Designing a minibinder for an Alicyclobacillus DUF2564 family protein

The target is a DUF2564 family protein from Alicyclobacillus, or possibly one domain of it.

Target sequence: MPDEPTSMQAQSNLGEAQDSVHKARRAVHQALSNTTETAVLQAENALLKAQNAVSAIADRRMQPAVEEIRNELASVQDQFNQVRFQRPTNG

Starting binder sequence: SSSSEERAELGKLILKIRLRRLRREAAGISPEVRRMIDEFERIKDSPESERRALYEKLLRLRESVPSSSPAGQRLSLLIGRLASIVAAL

Modelled complex:
């Protein structure tokens, strides 16, 4: 008794994941362009939501569309994570 | 240069926000885990060996709970997030 989503349900989950990744890309772009605590918090939250949405479709990882979304999310995460964290100096 | 200053500010904000989330998540697991995260924040500028020792304590605590338990799942996520922060320091 396999527990398979319907083709319509699978497409809806893909669309929600795509939307979440696109929102994360926009939020990261805003934080990079106008760096405020609010913009950075919004980008961090959007990235976490996108990660969850993509993970929800992990069973479908062999589909080309899921792979494209996963790659886009990785690209957005790399853009956000390229900065080194500023640490206090001992001085 | 405004680009260099903007990147430094971004890094400070990201670290601030991620540490705040880490503290909240740790408190949701147990007081012991919260104290470990508080100790990490105190030693984050210390040599890697001290940070590694604390990380190993978290891994041993993770091993003491079932992988399928809610506490185990939360601790696994916390450890992964801490590792990501350490990699960026």

All structures and effects on binding described here are computed, and none is measured.

1. What does the edit R18F, in the binder's first helix, do to the starting design, which serves as the reference? Predicted affinity is much lower. Binder Arg18 lies against target Glu44 and Phe85, forms a salt bridge with Glu44 and hydrogen-bonds to Asn81. Phenylalanine can supply neither polar interaction, which probably explains the loss, although the candidate cannot be placed reliably on the target. The reference is unchanged.

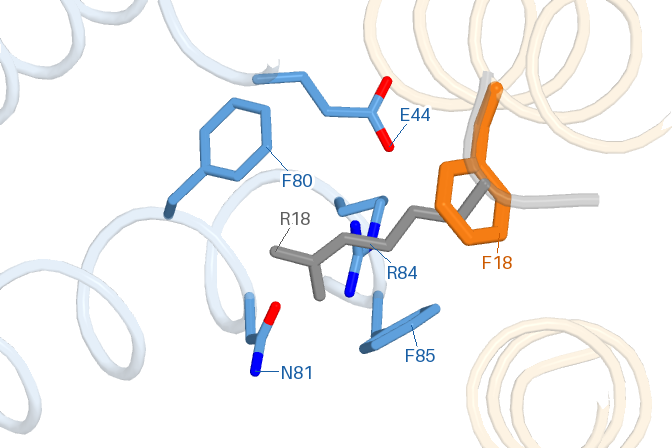
R18F is shown near target Glu44, Asn81 and Phe85, with the old side chain gray, the new one orange and target residues blue. These views use one predicted model apiece and draw its polar contacts as dashes; the text follows the consensus of the predictions, so the two can differ.

2. How does L15Y+A87Q, with edits in the first and fourth helices, compare? It scores far below the reference and is dropped. Binder Leu15 rests against target Phe85, while binder Ala87 has no lasting contact. A bulkier tyrosine may fit poorly beside Phe85, but the candidate's placement is uncertain and the two edits are not separated.

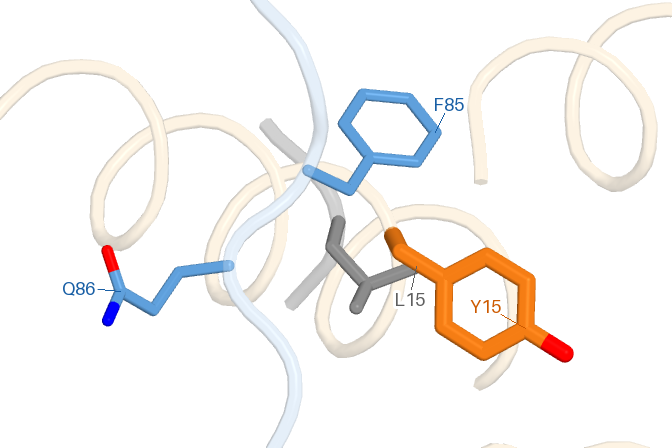
L15Y is shown near target Phe85 and Gln86, with the candidate laid onto the reference pose.

3. What follows from L10M in the first helix? The edit is predicted to be deleterious and is not kept. Binder Leu10 sits against target Leu32, Thr35 and Val83, a largely nonpolar patch. Methionine is also hydrophobic, but it is longer and more flexible, so branched leucine may fill this site better. No dependable model of the new complex is available to check this.

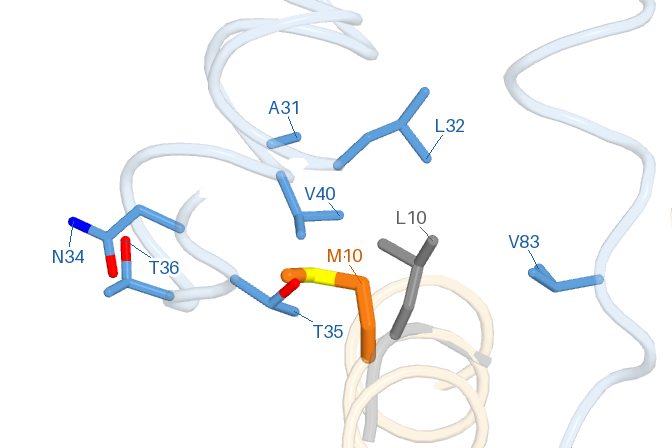
L10M is shown near target Leu32, Thr35 and Val83, with the candidate laid onto the reference pose.

4. Where does G11L+L15M+I17N, all in the first helix, rank? It ranks much lower, so the starting design remains the reference. Binder Gly11 only grazes target Val83, Arg84 and Phe85, and binder Leu15 leans on Phe85. Binder Ile17 covers target Val40, Leu41 and Glu44, where a small, polar asparagine would plausibly give up hydrophobic contact. With three edits and no trustworthy pose, the cause stays open.

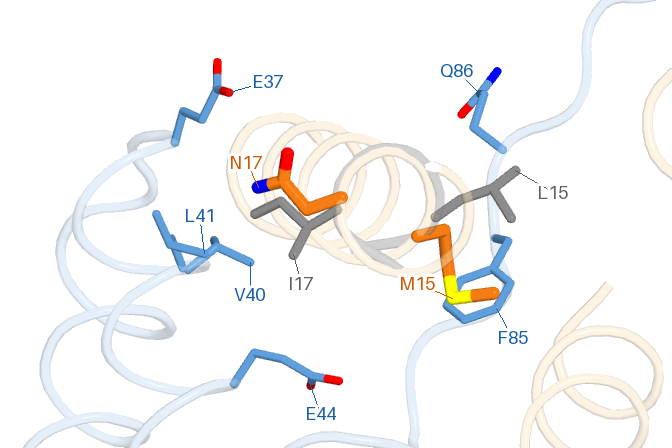
I17N and L15M are shown near target Val40, Leu41, Glu44 and Phe85, with the candidate laid onto the reference pose.

5. What happens with E9R+I17V in the first helix? The candidate is predicted to bind much more tightly and becomes the reference. Binder Glu9 only brushes target Thr35, whereas Arg9 lies against it and hydrogen-bonds to its backbone. Binder Val17, though smaller than isoleucine, still contacts target Val40, Leu41 and Glu44. As the binder shifts, its Lys16 settles against target Glu37, while its Arg7 leaves target Val83 and its Ala88 leaves target Phe85. Swapping a negative charge for a positive one may suit this acidic face, but neither edit can be credited alone.

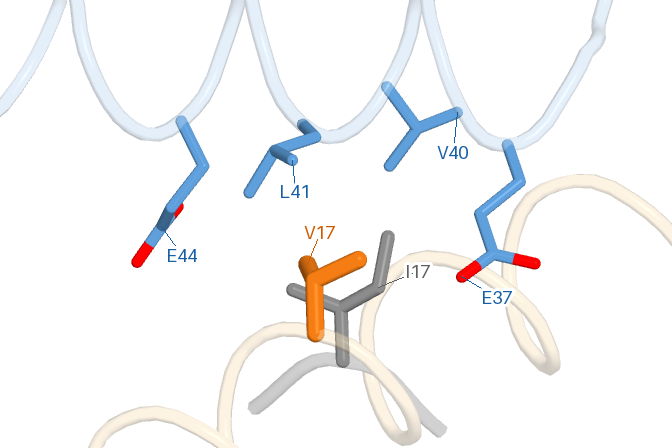
I17V is shown with target Glu37, Val40, Leu41 and Glu44.

6. How does R9Y+G11L+K12R, in the same helix, fare? It scores below the new reference and is set aside. Binder Tyr9 still touches target Thr35 but lacks the backbone hydrogen bond that Arg9 makes. Binder Leu11 adds a contact with target Val83, and binder position 12 stays clear of the target as either lysine or arginine. The lost bond or charge at position 9 may outweigh the added nonpolar contact, though the edits are not tested apart.

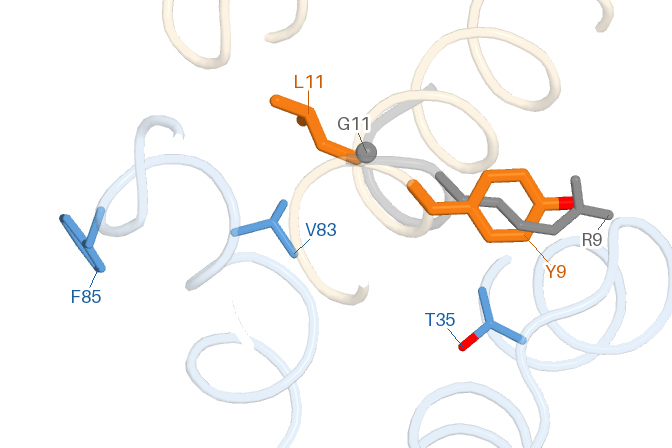
R9Y and G11L are shown with target Thr35, Val83 and Phe85.

7. What is the effect of R21E in the first helix? Predicted affinity is far lower, and the reference stands. Binder Arg21 rests on target Leu48 in the reference, and in the starting design it pairs with target Glu44 and hydrogen-bonds to Asn45. Glutamate shortens the side chain and probably brings a repulsive charge near Glu44. This is an inference, since the model finds no convincing position for the candidate.

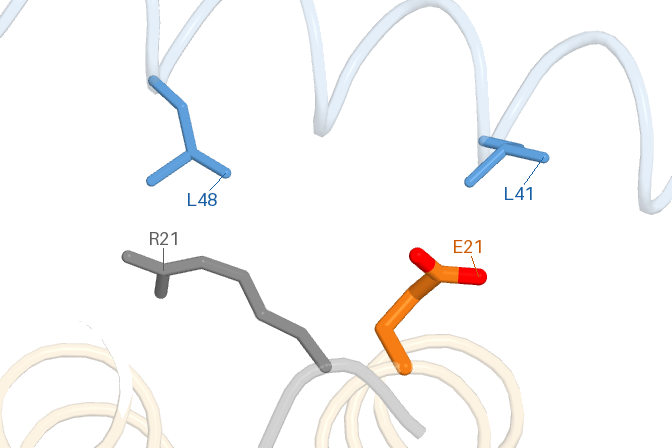
R21E is shown with target Leu41 and Leu48.

8. What comes of A8Q+L13F+A87Q, spanning the first and fourth helices? The combination is predicted to be beneficial and becomes the reference. Binder Phe13 contacts target Thr35, Thr36 and Val40 as Leu13 does, but not Glu37. Binder Gln8 has no steady partner, and binder Gln87 only skims target Gln77. The pose shifts so that binder Val17 meets target Glu37, and binder Arg21 lies against target Leu41 and hydrogen-bonds to its backbone. In exchange, binder Arg9 loses its bond to the Thr35 backbone, and binder Lys16 loses its contact and salt bridge with Glu37. The ring may seat the helix better, but this candidate does not isolate its effect.

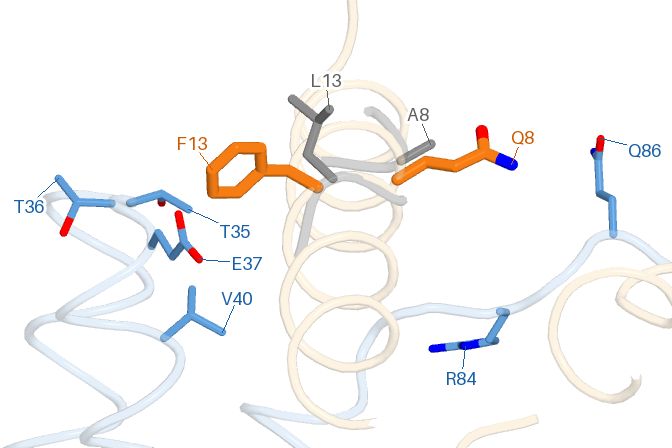
L13F and A8Q are shown with target Thr35, Thr36, Val40 and Arg84, with the old binder laid onto the new pose.

9. What does F13L do when both new glutamines stay in place? The candidate is predicted to bind more weakly, so Phe13 is retained. Binder Leu13 touches target Thr35, Thr36, Glu37 and Val40, and the contacts given up by binder Arg9 and Lys16 return. However, binder Val17 leaves target Glu37, binder Arg18 leaves target Phe80, and binder Arg21 loses its bond to the target Leu41 backbone. This single edit shows that the predictions prefer phenylalanine here, perhaps for the way it positions the rest of the helix.

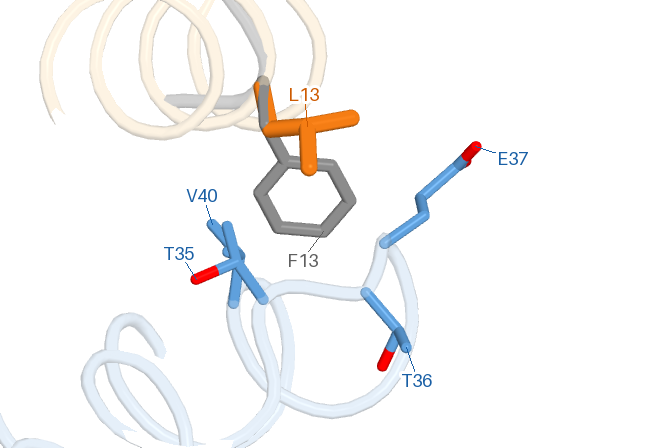
F13L is shown with target Thr35, Thr36, Glu37 and Val40, with the old binder laid onto the new pose.

10. How does L77Y, in the fourth helix, compare? It ranks lower and is not carried forward. Binder Leu77 sits against target Leu48, which Tyr77 hardly reaches. The binder also shifts, losing the hydrogen bonds from its Arg21 to the target Leu41 backbone and from its Arg81 to target Asn45. The longer, rigid tyrosine appears to fit this spot less well than leucine.

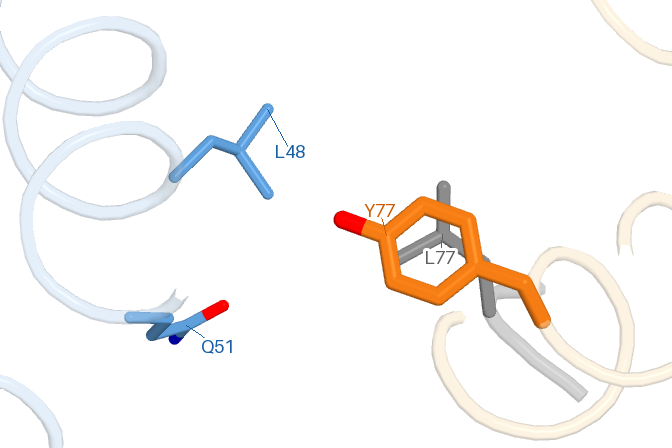
L77Y is shown with target Leu48 and Gln51, with the old binder laid onto the new pose.

11. What results from R9Y+F13L+A88S, in the first and fourth helices? Predicted affinity is lower, and the reference is kept. Binder Tyr9 reaches target Thr35, which Arg9 no longer holds, while binder Ser88 gives up the contact of Ala88 with target Asn81. Binder Leu13 and Lys16 pick up target Glu37. In the shifted pose, binder Arg7 gains a backbone hydrogen bond with target Gln82 but approaches the like-charged target Arg84. Binder Val17, Arg18 and Arg21 lose the same contacts as with F13L alone, so that edit may account for the decline.

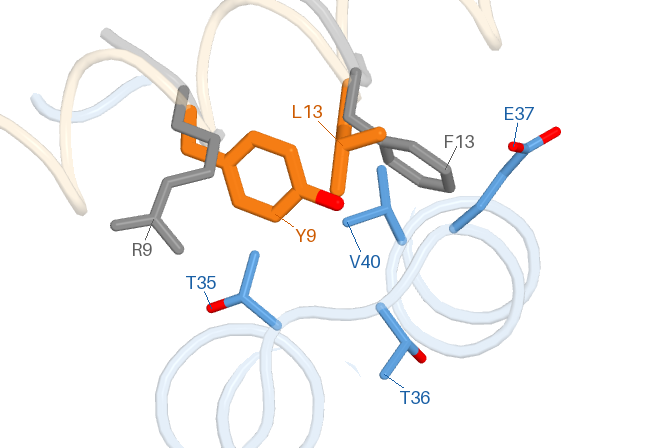
F13L and R9Y are shown with target Thr35, Thr36, Glu37 and Val40, with the old binder laid onto the new pose.

12. Where does G11L+F13L, in the first helix, stand? It scores below the reference and is discarded. Binder Gly11 lightly touches target Val83, but Leu11 finds no stable contact despite its size. Binder Leu13 again touches target Glu37, binder Lys16 regains its salt bridge there, and binder Val17 moves from Glu37 to target Glu44. The contact of binder Arg18 with target Phe80 and the bond from binder Arg21 to the target Leu41 backbone disappear once more. These recurring losses point to position 13.

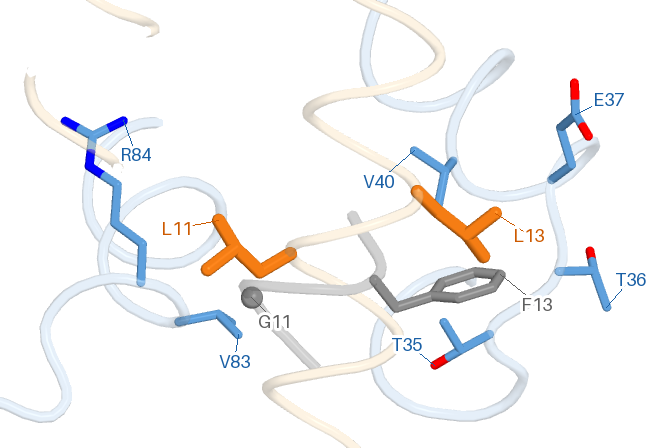
F13L and G11L are shown with target Thr35, Thr36, Glu37, Val40 and Val83.

13. What about L10Y+R21L+L89Q, which alters the first helix and the binder's last residue? The candidate is predicted to bind far more weakly and is not kept. It adopts a different pose, in which none of the edited residues holds on to the target. Binder Leu10's contact with target Thr35 is gone, while binder position 89 has no steady contact before or after. Binder Arg21 lies against target Leu41, bonds to its backbone and to Asn45, and forms a salt bridge with Glu44. Leucine cannot replace those polar links, but L10Y may share the blame.

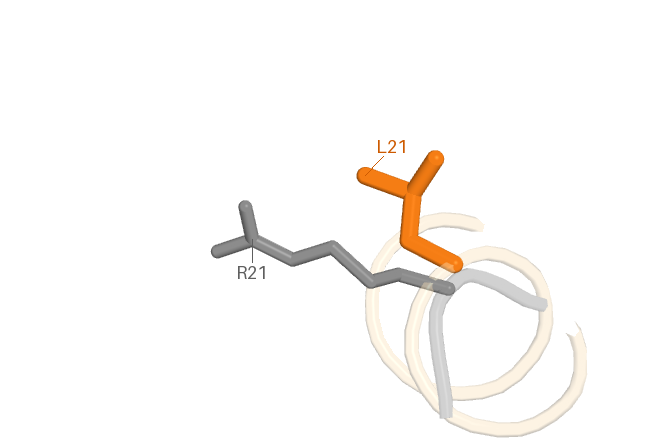
R21L is shown with the old binder laid onto the new pose, with no target residue close enough to be drawn.

14. How does V17R+R24N+A88W, in the first and fourth helices, fare? It is predicted to be roughly neutral, and the reference is unchanged. In the reference, binder Val17 contacts target Glu37, Val40 and Leu41, binder Arg24 grazes Glu37, and binder Ala88 meets target Asn81. The candidate sits differently, and none of its new side chains makes a lasting contact. The contacts therefore do not explain the even result, which says little about whether these edits would fit the reference pose.

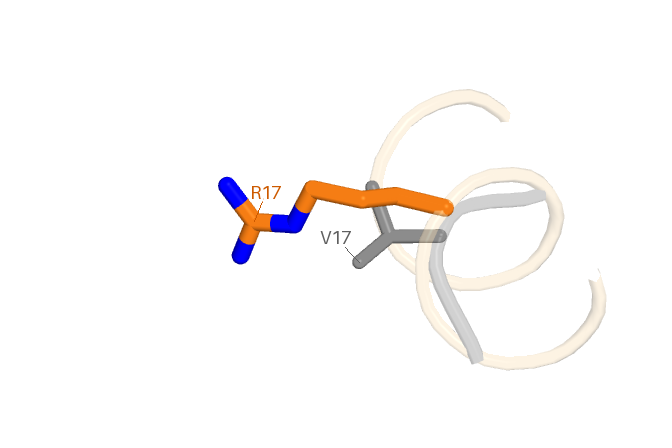
V17R is shown with the old binder laid onto the new pose, with no target residue near enough to be drawn.

15. What does G80R do in the fourth helix? Predicted affinity is higher, and the candidate becomes the reference. Binder Gly80 scarcely touches target Leu48, whereas Arg80 lies against it and hydrogen-bonds to target Asn52. Binder Arg81 loses its hydrogen bond to target Asn45. The gain probably comes from filling space beside Leu48, and replacing glycine may also steady the helix.

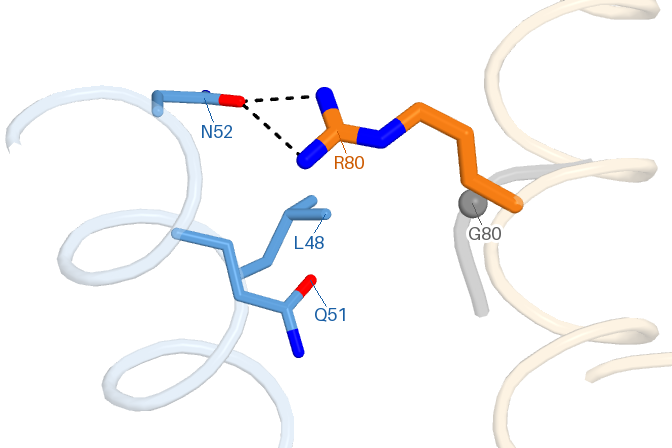
G80R is shown with target Leu48, Gln51 and Asn52.

16. What changes with R80Y at the same position? The candidate scores about level with the reference, so Arg80 stays. Binder Tyr80 keeps the contact with target Leu48 and adds one with Gln51, but lacks the hydrogen bond to Asn52. Binder Arg18 also comes to rest against target Glu44. Covering Leu48, which both side chains do, seems to matter more than that particular bond or a positive charge.

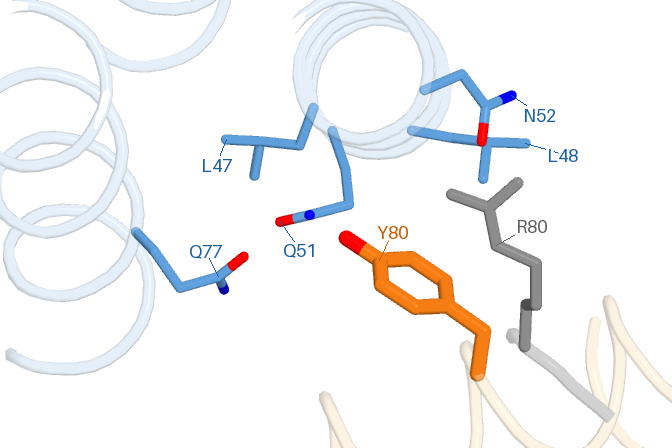
R80Y is shown with target Leu48, Gln51 and Asn52.

The best design overall is candidate 15, which carries A8Q+E9R+L13F+I17V+G80R+A87Q. It is predicted to bind much more tightly than the starting design, and its interface is modelled with confidence.

Final binder sequence: SSSSEERQRLGKFILKVRLRRLRREAAGISPEVRRMIDEFERIKDSPESERRALYEKLLRLRESVPSSSPAGQRLSLLIRRLASIVQAL

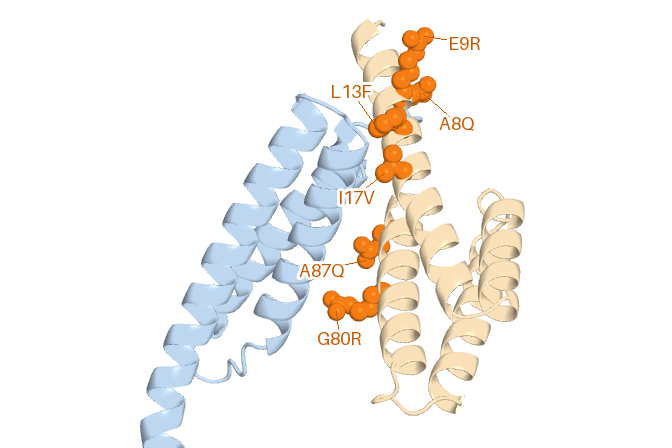
The whole final complex is shown with the target pale blue, the binder pale orange and the side chains that differ from the start as orange spheres.

For this target, the predictions favor a first helix that combines nonpolar side chains with arginines. Binder Leu10 meets target Leu32 and Thr35, and Phe13 covers Thr35, Thr36, Glu37 and Val40. Binder Ile14 and Val17 extend this strip across target Val40, Leu41 and Phe80, and binder Arg7 rests on target Phe85. Leucine is preferred to methionine at position 10, and phenylalanine to leucine at 13. Valine at 17 arrives with Arg9 in the one large gain, so their shares are unknown.

The predictions also favor positive charge facing the target's glutamates. Binder Arg18, Arg21 and Arg81 pair with target Glu44, and binder Arg20 pairs with Glu37. Arg18 and Arg21 also hydrogen-bond to target Asn81 and Asn45, respectively, and their single edits give large predicted losses.

On the binder's fourth helix, the predictions favor leucine at 77 and a large side chain, arginine or tyrosine, at 80, both against target Leu48. Binder Ser84 and Ala88 add contacts with target Gln77 and Asn81. The choices to avoid, on this computed evidence, are phenylalanine at binder position 18, glutamate at 21, methionine at 10, leucine at 13, tyrosine at 77 and glycine at 80.